Sequence edits in a nanobody designed against Aquitalea peroxiredoxin

The target is a peroxiredoxin from Aquitalea: MFIRPPAKLLALAALLLLTALPARSASLEVGQPVPPFVLHALDGQTISSAQLQGQVVVLNLWATWCSYCREEMPALQNYYLRHQQQGLQVFAVSMDEASEDQNVRAIMQQFAYTGAVGRDSKLAGFGRIWRLPMTFVIDRQGILRRDGSVGSPTVDEKVLEAEVTPWLQAK

The starting nanobody, numbered sequentially rather than by an antibody scheme, is: QVQLQESGGGLVEAGGSLRLSCLGSGLYSSINGVGWFRQAPGKEREFVASINLDSGYTNYADSVKGRFTISRDNAKNTVYLQMSSLKPEDTAVYYCAGSQPYGSDVWGQGTQVTVSS

A model of the two together, with the target as the first chain:
Amino acid sequence: MFIRPPAKLLALAALLLLTALPARSASLEVGQPVPPFVLHALDGQTISSAQLQGQVVVLNLWATWCSYCREEMPALQNYYLRHQQQGLQVFAVSMDEASEDQNVRAIMQQFAYTGAVGRDSKLAGFGRIWRLPMTFVIDRQGILRRDGSVGSPTVDEKVLEAEVTPWLQAK
Amino acid sequence: QVQLQESGGGLVEAGGSLRLSCLGSGLYSSINGVGWFRQAPGKEREFVASINLDSGYTNYADSVKGRFTISRDNAKNTVYLQMSSLKPEDTAVYYCAGSQPYGSDVWGQGTQVTVSS
């Protein structure tokens, strides 16, 4: 097709793109796109939410001083090892101060999933981190499927199979 | 099985101080964190401050940092919110919430704080 589209068709396309941008939410809601975020991994890599499109993402917010966080991390490891080849990404985001960075690194060496540093990451759209742990589940289209800021804070393998696995099986 | 009750609200002039208490009863050991939240008329509930009961780590909303202090007395099953340099914008119902690692959050009934200009 070698005919240029009329200017009115280009204006409609531009308008549709503008209406999509205001759909970004300032707060979290299950069933809606998550706000854009950026993770700073312990290895120095920067990972944007845009780069994670097409994958199911589990964000686990934790800290070295949080005993219940530490207790659940092996369950997350076992789940990750079973499902990692199914388009699953798991990030353990430390809410620790910089003085704890060596302890964070040492703990994360026990696990196959990726450690990230909360203070260097851009997670403002995930609301106020008032308690730990928090586990968020984001599907392949960037839609929030578990809001870790409400309900029971901890996860185990049963919860992960119930709340993450359906999204791994979805196209 | 755990219950939280706020107290210490009231009327105070701008620039004044007030201390809120969040008293826990029942199975207080089931919670590992306490947060203070507030809701002004016509606004959504917002975070104020929180404390982890095991470690003592605290967190504050930017709007109250430097003016409010959260603290705990685990022997008394009580968390405090010391509010100073109060402003009319701090007027709200203040709620405490308890995080249960293996259960749903628990909420108090709220206490009214009114800051007159």
């Amino acid at each position: 097709m070698f005919i240029r589209p009329p200017a009115k068709l280009l204006a409609l396309a531009a308008l549709l793109l503008l209406t999509a941008l205001p759909a970004r939410s300032a707060s979290l809601e299950v069933g809606q796109p998550v706000p854009p975020f950026v993770l700073h991994a312990l290895d120095g890599q920067t990972i944007s939410s845009a780069q994670l499109q097409g994958q199911v993402v589990v964000l686990n917010l934790w800290a070295t001083w949080c005993s219940y966080c530490r207790e659940e991390m092996p369950a997350l490891q076992n789940y990750y090892l079973r499902h990692q080849q199914q388009g699953l990404q798991v990030f353990a985001v430390s809410m620790d101060e910089a003085s704890e960075d060596q302890n964070v690194r040492a703990i994360m060496q026990q696990f196959a999933y990726t450690g990230a540093v909360g203070r260097d990451s851009k997670l403002a759209g995930f609301g106020r981190i008032w308690r730990l742990p928090m586990t968020f589940v984001i599907d392949r289209q960037g839609i929030l499927r578990r809001d870790g800021s409400v309900g029971s804070p901890t996860v185990d393998e049963k919860v992960l199979e119930a709340e993450v696995t359906p999204w791994l099986q979805a196209k | 099985q755990v219950q939280l009750q706020e107290s210490g609200g009231g009327l105070v002039e701008a620039g004044g101080s007030l201390r809120l208490s969040c008293l826990g009863s029942g199975l207080y050991s089931s919670i590992n964190g306490v947060g203070w939240f507030r809701q002004a008329p016509g606004k959504e509930r917002e975070f104020v401050a929180s404390i982890n009961l095991d470690s003592g780590y605290t967190n504050y909303a930017d709007s109250v940092k430097g003016r409010f202090t959260i603290s705990r007395d685990n022997a008394k099953n009580t968390v405090y919110l010391q509010m100073s340099s109060l402003k009319p914008e701090d007027t709200a119902v203040y709620y405490c919430a308890g995080s249960q690692p293996y259960g749903s959050d628990v909420w108090g009934q709220g206490t009214q704080v009114t800051v007159s200009s």

All structures and binding effects described here are computed, and none has been measured.

Mutant 1 combines S50N in CDR2 with G98H and G103P in CDR3. Binder S50 rests against target W130 and hydrogen-bonds to its backbone, while G98 grazes target W130 and G103 skims target G151, S152 and P153. Against the parent sequence, meaning the best design so far, the mutant is at a large predicted disadvantage. It has no reliable modelled placement on the target. Crowding by the larger residues is plausible, but no single edit can be blamed.

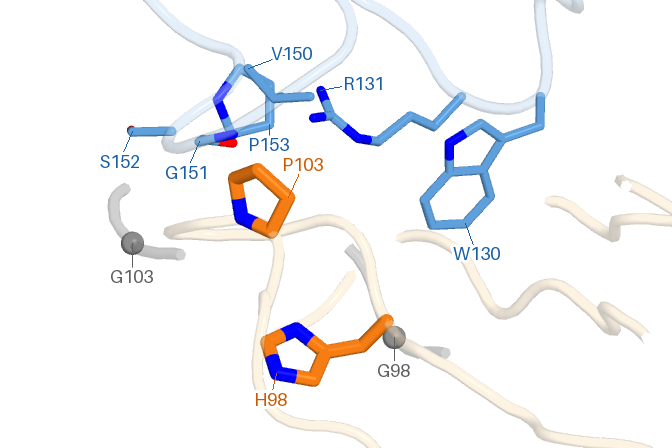
G103P and G98H overlaid on the parent pose near target W130, R131 and V150 to P153, with old side chains gray, new ones orange and target residues blue. In every panel, a dashed line is a polar contact in that particular model; the description keeps to bonds found in a majority of the models.

Mutant 2 carries P101M in CDR3. The proline lies against target Y68, and its backbone hydrogen-bonds to target S152 and T154. The P101M variant is predicted to bind the target far worse. Its contacts cannot be assigned with confidence. Methionine may give up the ring's restraint on the loop without supplying a compensating interaction.

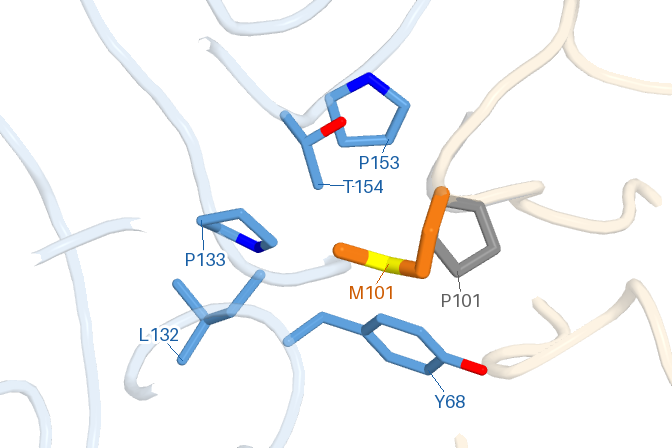
P101M overlaid on the parent pose near target Y68, P153 and T154.

Mutant 3 joins D54E in CDR2 to Q100R and S104G in CDR3. The original residues make only glancing contact, respectively with target S67 and Y68, with P153, and with G151 and S152. With these edits, predicted affinity stays about where it was, and the parent sequence is retained. Binder E54 gains a hydrogen bond to target S67, while the other two positions remain marginal. A bond at the rim may be worth little because water competes for it.

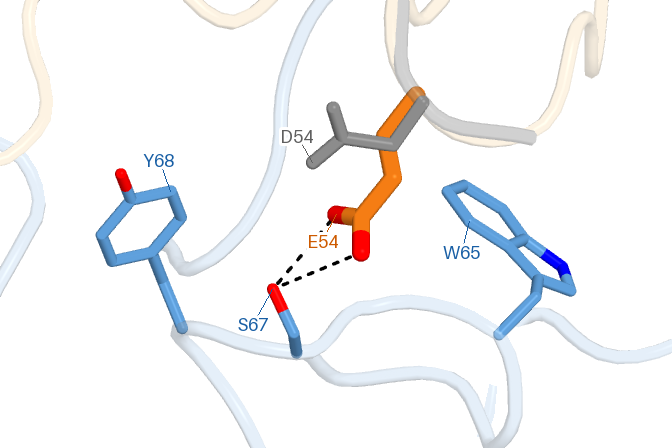
D54E with target W65, S67 and Y68.

Mutant 4 pairs G33F in CDR1 with P101R. The glycine only brushes target W130, and the proline contacts target Y68, S152 and T154. Compared with the parent sequence, the mutant has the predicted advantage, and both edits are carried forward. Binder F33 nestles against target W65, R131 and L132. Binder R101 keeps the contact with target Y68 and a backbone bond to T154, and adds a salt bridge to E71. Nearby, binder G103 gains a backbone bond to target S152, although Y102 loses its packing against target Y68 and T154. Both the added aromatic surface and the charge pair could help, but their contributions are not separated.

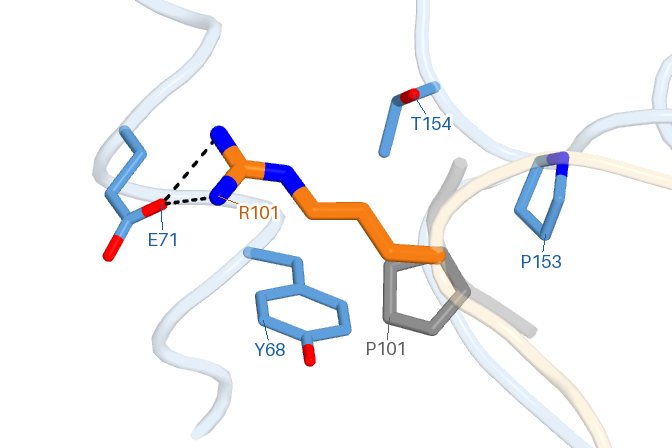
P101R with target Y68, E71, P153 and T154.

Mutant 5 introduces G98K and S99R in CDR3, where the glycine grazes target W130 and the serine sits against target W130 and R131. This variant is predicted to bind far worse. No dependable complex emerges, possibly because two long, positive side chains meet both crowding and repulsion beside target R131.

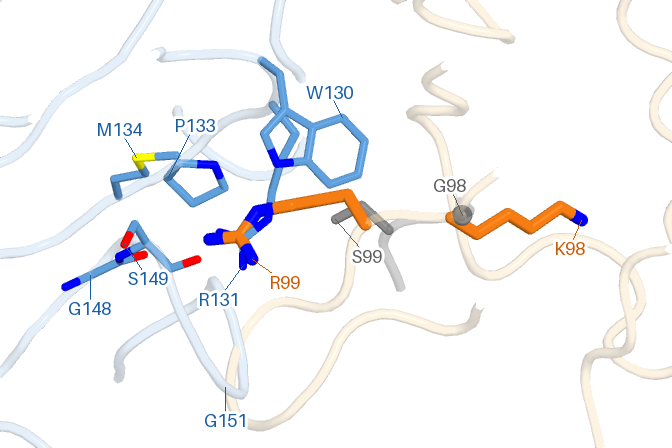
S99R and G98K overlaid on the parent pose near target W130, R131, P133 and M134.

Mutant 6 carries D105E in CDR3. The aspartate leans on target W130 and forms a salt bridge with target R131. With D105E, computed affinity falls. The glutamate loses the bridge and only skims target W130 and G151. The charge is unchanged, so the extra methylene probably puts the carboxylate out of register with its partner.

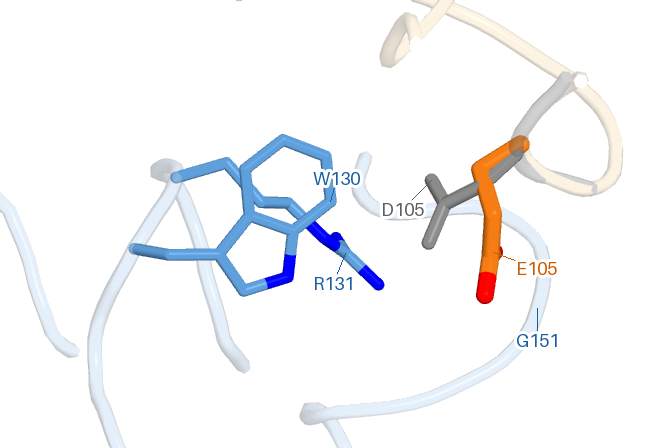
D105E with target W130, R131 and G151.

Mutant 7 combines F33Y and S50G. The phenylalanine contacts target W65, R131 and L132, and the serine touches target W130 and bonds to its backbone. Between mutant and parent sequence, the prediction strongly favors the parent. The mutant's binding geometry is uncertain. The added hydroxyl may fit poorly at binder position 33, and glycine cannot make the serine's side-chain bond, so either edit could be responsible.

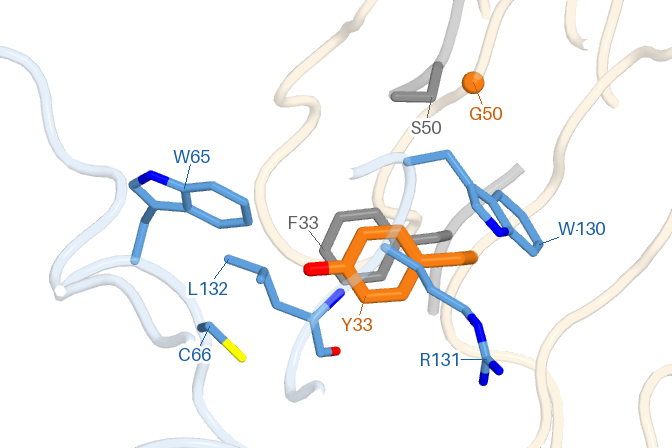
F33Y and S50G with target W65, W130, R131 and L132.

Mutant 8 contains S30T in CDR1, N52H in CDR2 and D105E. Binder S30 has no persistent contact, N52 rests on target W65, and D105 engages target W130 and R131. The variant is predicted to bind better and becomes the parent sequence. Binder T30 remains free of steady contacts, and H52 stays against target W65. Binder E105 again lacks the salt bridge, but here it packs against target W130 and bonds to the backbone of G151. Elsewhere, binder Y102 regains contact with target T154, and binder Y60 loses a backbone bond to target R128. Since D105E alone is unfavorable, the accompanying edits appear to offset or alter its effect, perhaps through the histidine ring meeting the tryptophan.

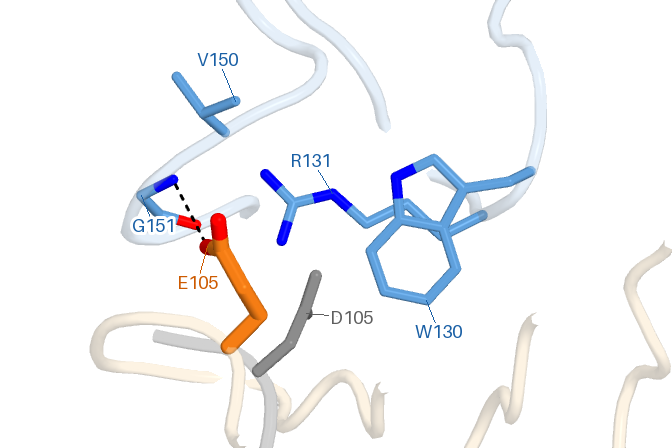
D105E with target W130, R131, V150 and G151.

Mutant 9 carries S99L. In the current parent sequence, this serine lies against target W130 and R131 and also hydrogen-bonds to R131. With S99L, predicted affinity falls steeply. No trustworthy pose is found. Leucine cannot supply the hydrogen bond and is probably too bulky for the site.

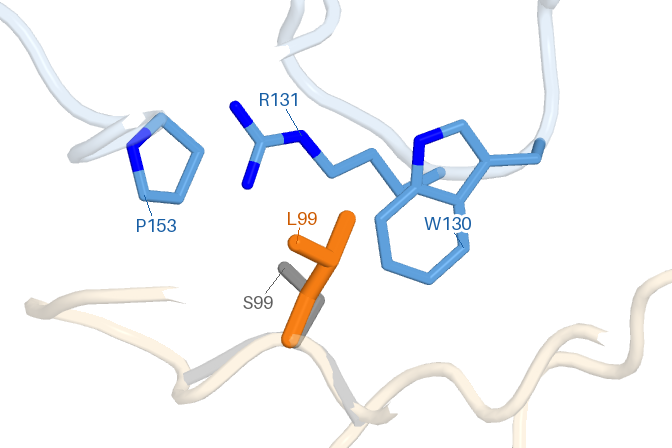
S99L overlaid on the parent pose near target W130, R131 and P153.

Mutant 10 carries S99N, replacing the same serine beside target W130 and R131. Set against the parent sequence, it is at a large computed disadvantage. Its placement is likewise unresolved. Asparagine can form hydrogen bonds, which suggests that polarity is insufficient without serine's small size and short reach.

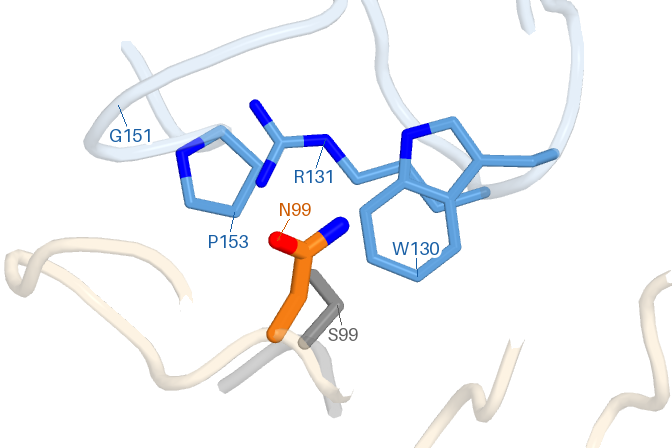
S99N overlaid on the parent pose near target W130, R131, G151 and P153.

Mutant 11 makes the edit R101H. The arginine lies along target Y68, pairs with E71 and bonds through its backbone to T154. The R101H variant is expected to bind far worse. Its contacts cannot be reliably modelled. Histidine, shorter and mostly neutral, probably offers neither arginine's salt bridge nor proline's rigidity, much like methionine earlier.

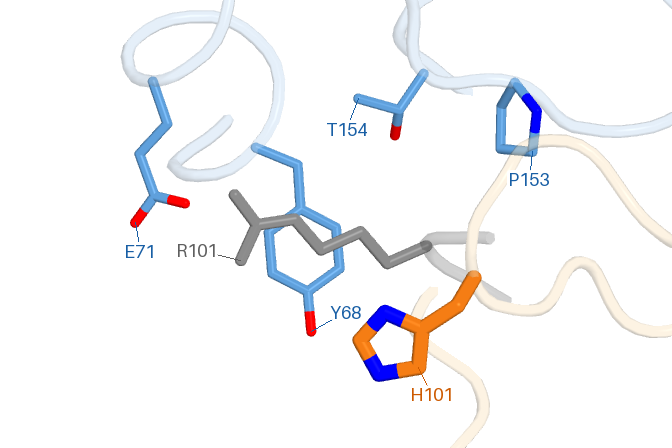
R101H overlaid on the parent pose near target Y68, E71, P153 and T154.

Mutant 12 carries N59S in CDR2, where the asparagine hydrogen-bonds to the backbone of target I129. With N59S, modelled affinity drops sharply. The serine makes no lasting contact with the target. It is probably too short to reach a main-chain partner that has little freedom to move toward it.

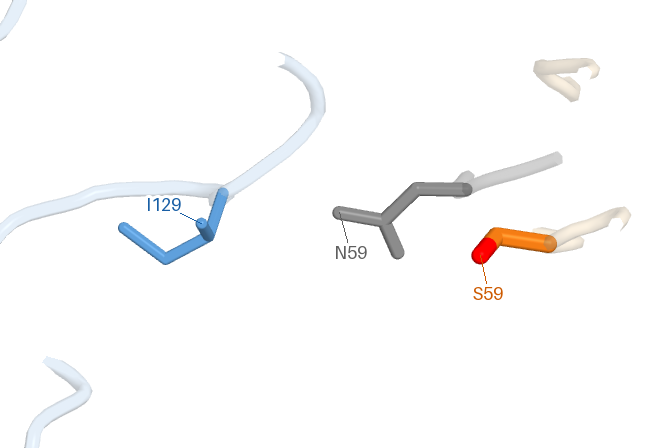
N59S with target I129.

Mutant 13 combines H52I, S99Q and S104N. Binder H52 rests on target W65, S99 engages target W130 and R131, and S104 brushes target G151 and S152. In this comparison the predicted advantage goes to the parent sequence by a wide margin. No convincing bound arrangement appears. S99Q is a likely contributor, given the other enlargements at that position, although it is not isolated here.

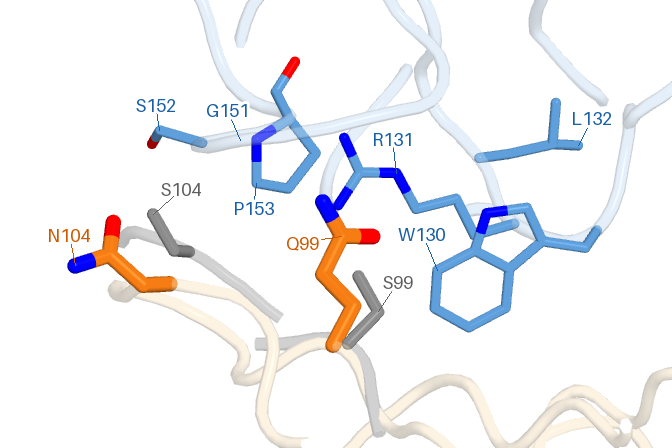
S99Q and S104N overlaid on the parent pose near target W130 to L132 and G151 to P153.

Mutant 14 carries G103A, at a glycine whose backbone hydrogen-bonds to target S152. The G103A variant is predicted to bind better and becomes the parent sequence. The alanine loses that bond and only lightly touches target G151, S152 and P153, while binder S104 now settles against target G151. These contacts do not fully explain the gain. The methyl group may bias CDR3 toward a shape suited to binding.

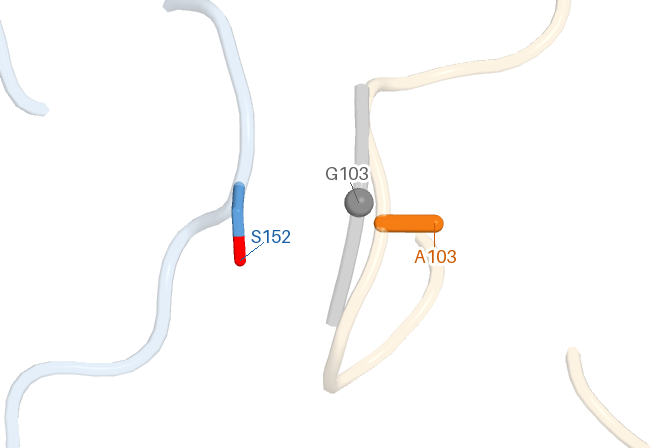
G103A with target S152.

Mutant 15 pairs F33A with the reversion A103G. Binder F33 now contacts target W65, W130, R131 and L132, and A103 skims target G151 to P153. With these edits, predicted affinity falls a long way. Binder A33 merely grazes target W130 and R131, and G103 keeps only light contacts. Binder A97, Y102 and S104 lose their packing against target W130, T154 and G151, respectively. Binder N32 and H52 gain bonds to the backbone of target L132, and H52 also meets target R131, apparently without compensating. Loss of the aromatic ring probably matters, though the reversion also undoes a favorable edit.

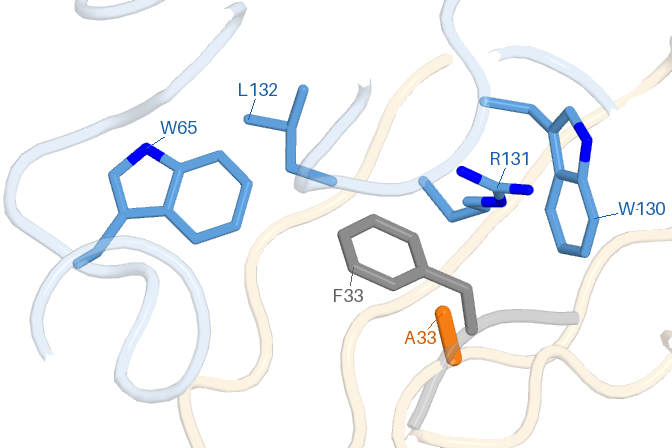
F33A with target W65, W130, R131 and L132.

Mutant 16 carries G98P, at the glycine that lightly touches target W130. Against the parent sequence, the mutant is at a large predicted disadvantage. It cannot be placed on the target with confidence. So slight an original contact does not explain the result, but proline may distort the base of CDR3 or take up room that glycine leaves free.

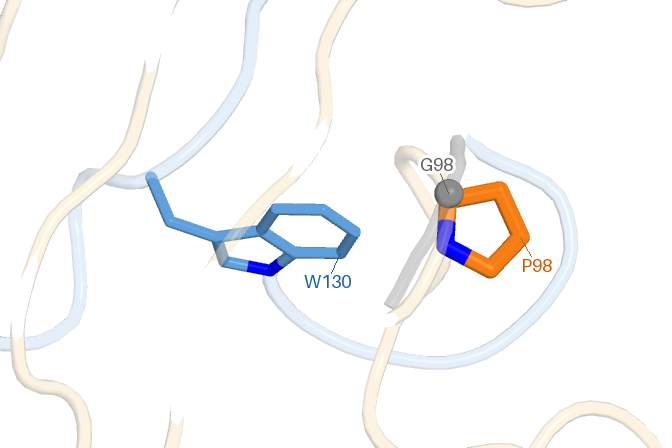
G98P overlaid on the parent pose near target W130.

The best design overall is mutant 14, which carries S30T, G33F, N52H, P101R, G103A and D105E. Its interface is confidently modelled, and it is predicted to bind far better than the starting nanobody. Its sequence is: QVQLQESGGGLVEAGGSLRLSCLGSGLYSTINFVGWFRQAPGKEREFVASIHLDSGYTNYADSVKGRFTISRDNAKNTVYLQMSSLKPEDTAVYYCAGSQRYASEVWGQGTQVTVSS

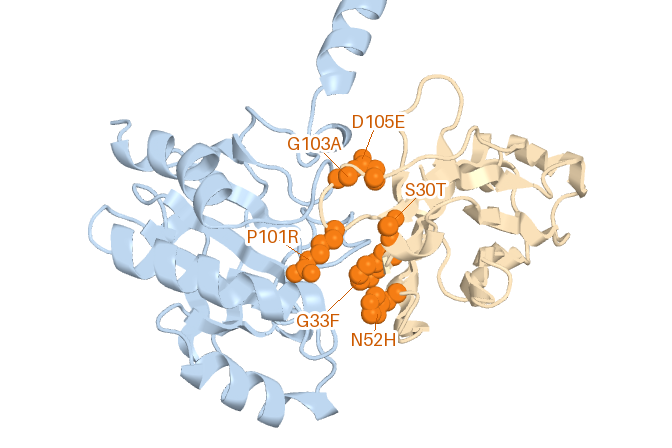
The whole final complex, with the target pale blue, the binder pale orange and side chains that differ from the start shown as orange spheres.

The predictions favor a binder that surrounds target W130 and R131 with aromatic rings and small residues. Binder F33, framework F37 and F47, and the small S50, A97 and S99 all meet target W130, with F33 also spanning target W65, R131 and L132. Binder S50 and N59 bond to the backbone of target W130 and I129, and position 59 appears to need asparagine's reach. Binder H52 and Y57 cover target W65, while N32 and R101 lie against target Y68, the long, positive arginine also reaching target E71. Along target G151 to T154, the favored CDR3 has alanine at 103 and makes contact through Y102, S104 and E105, although that glutamate is favored only in company with T30 and H52.

The predictions disfavor enlarging binder S99, shortening N59, placing methionine or histidine at 101, and placing proline at 98. Every other mutant that replaces binder G98, S50 or F33 also fares far worse, so these residues are best retained, though that evidence comes from combined edits.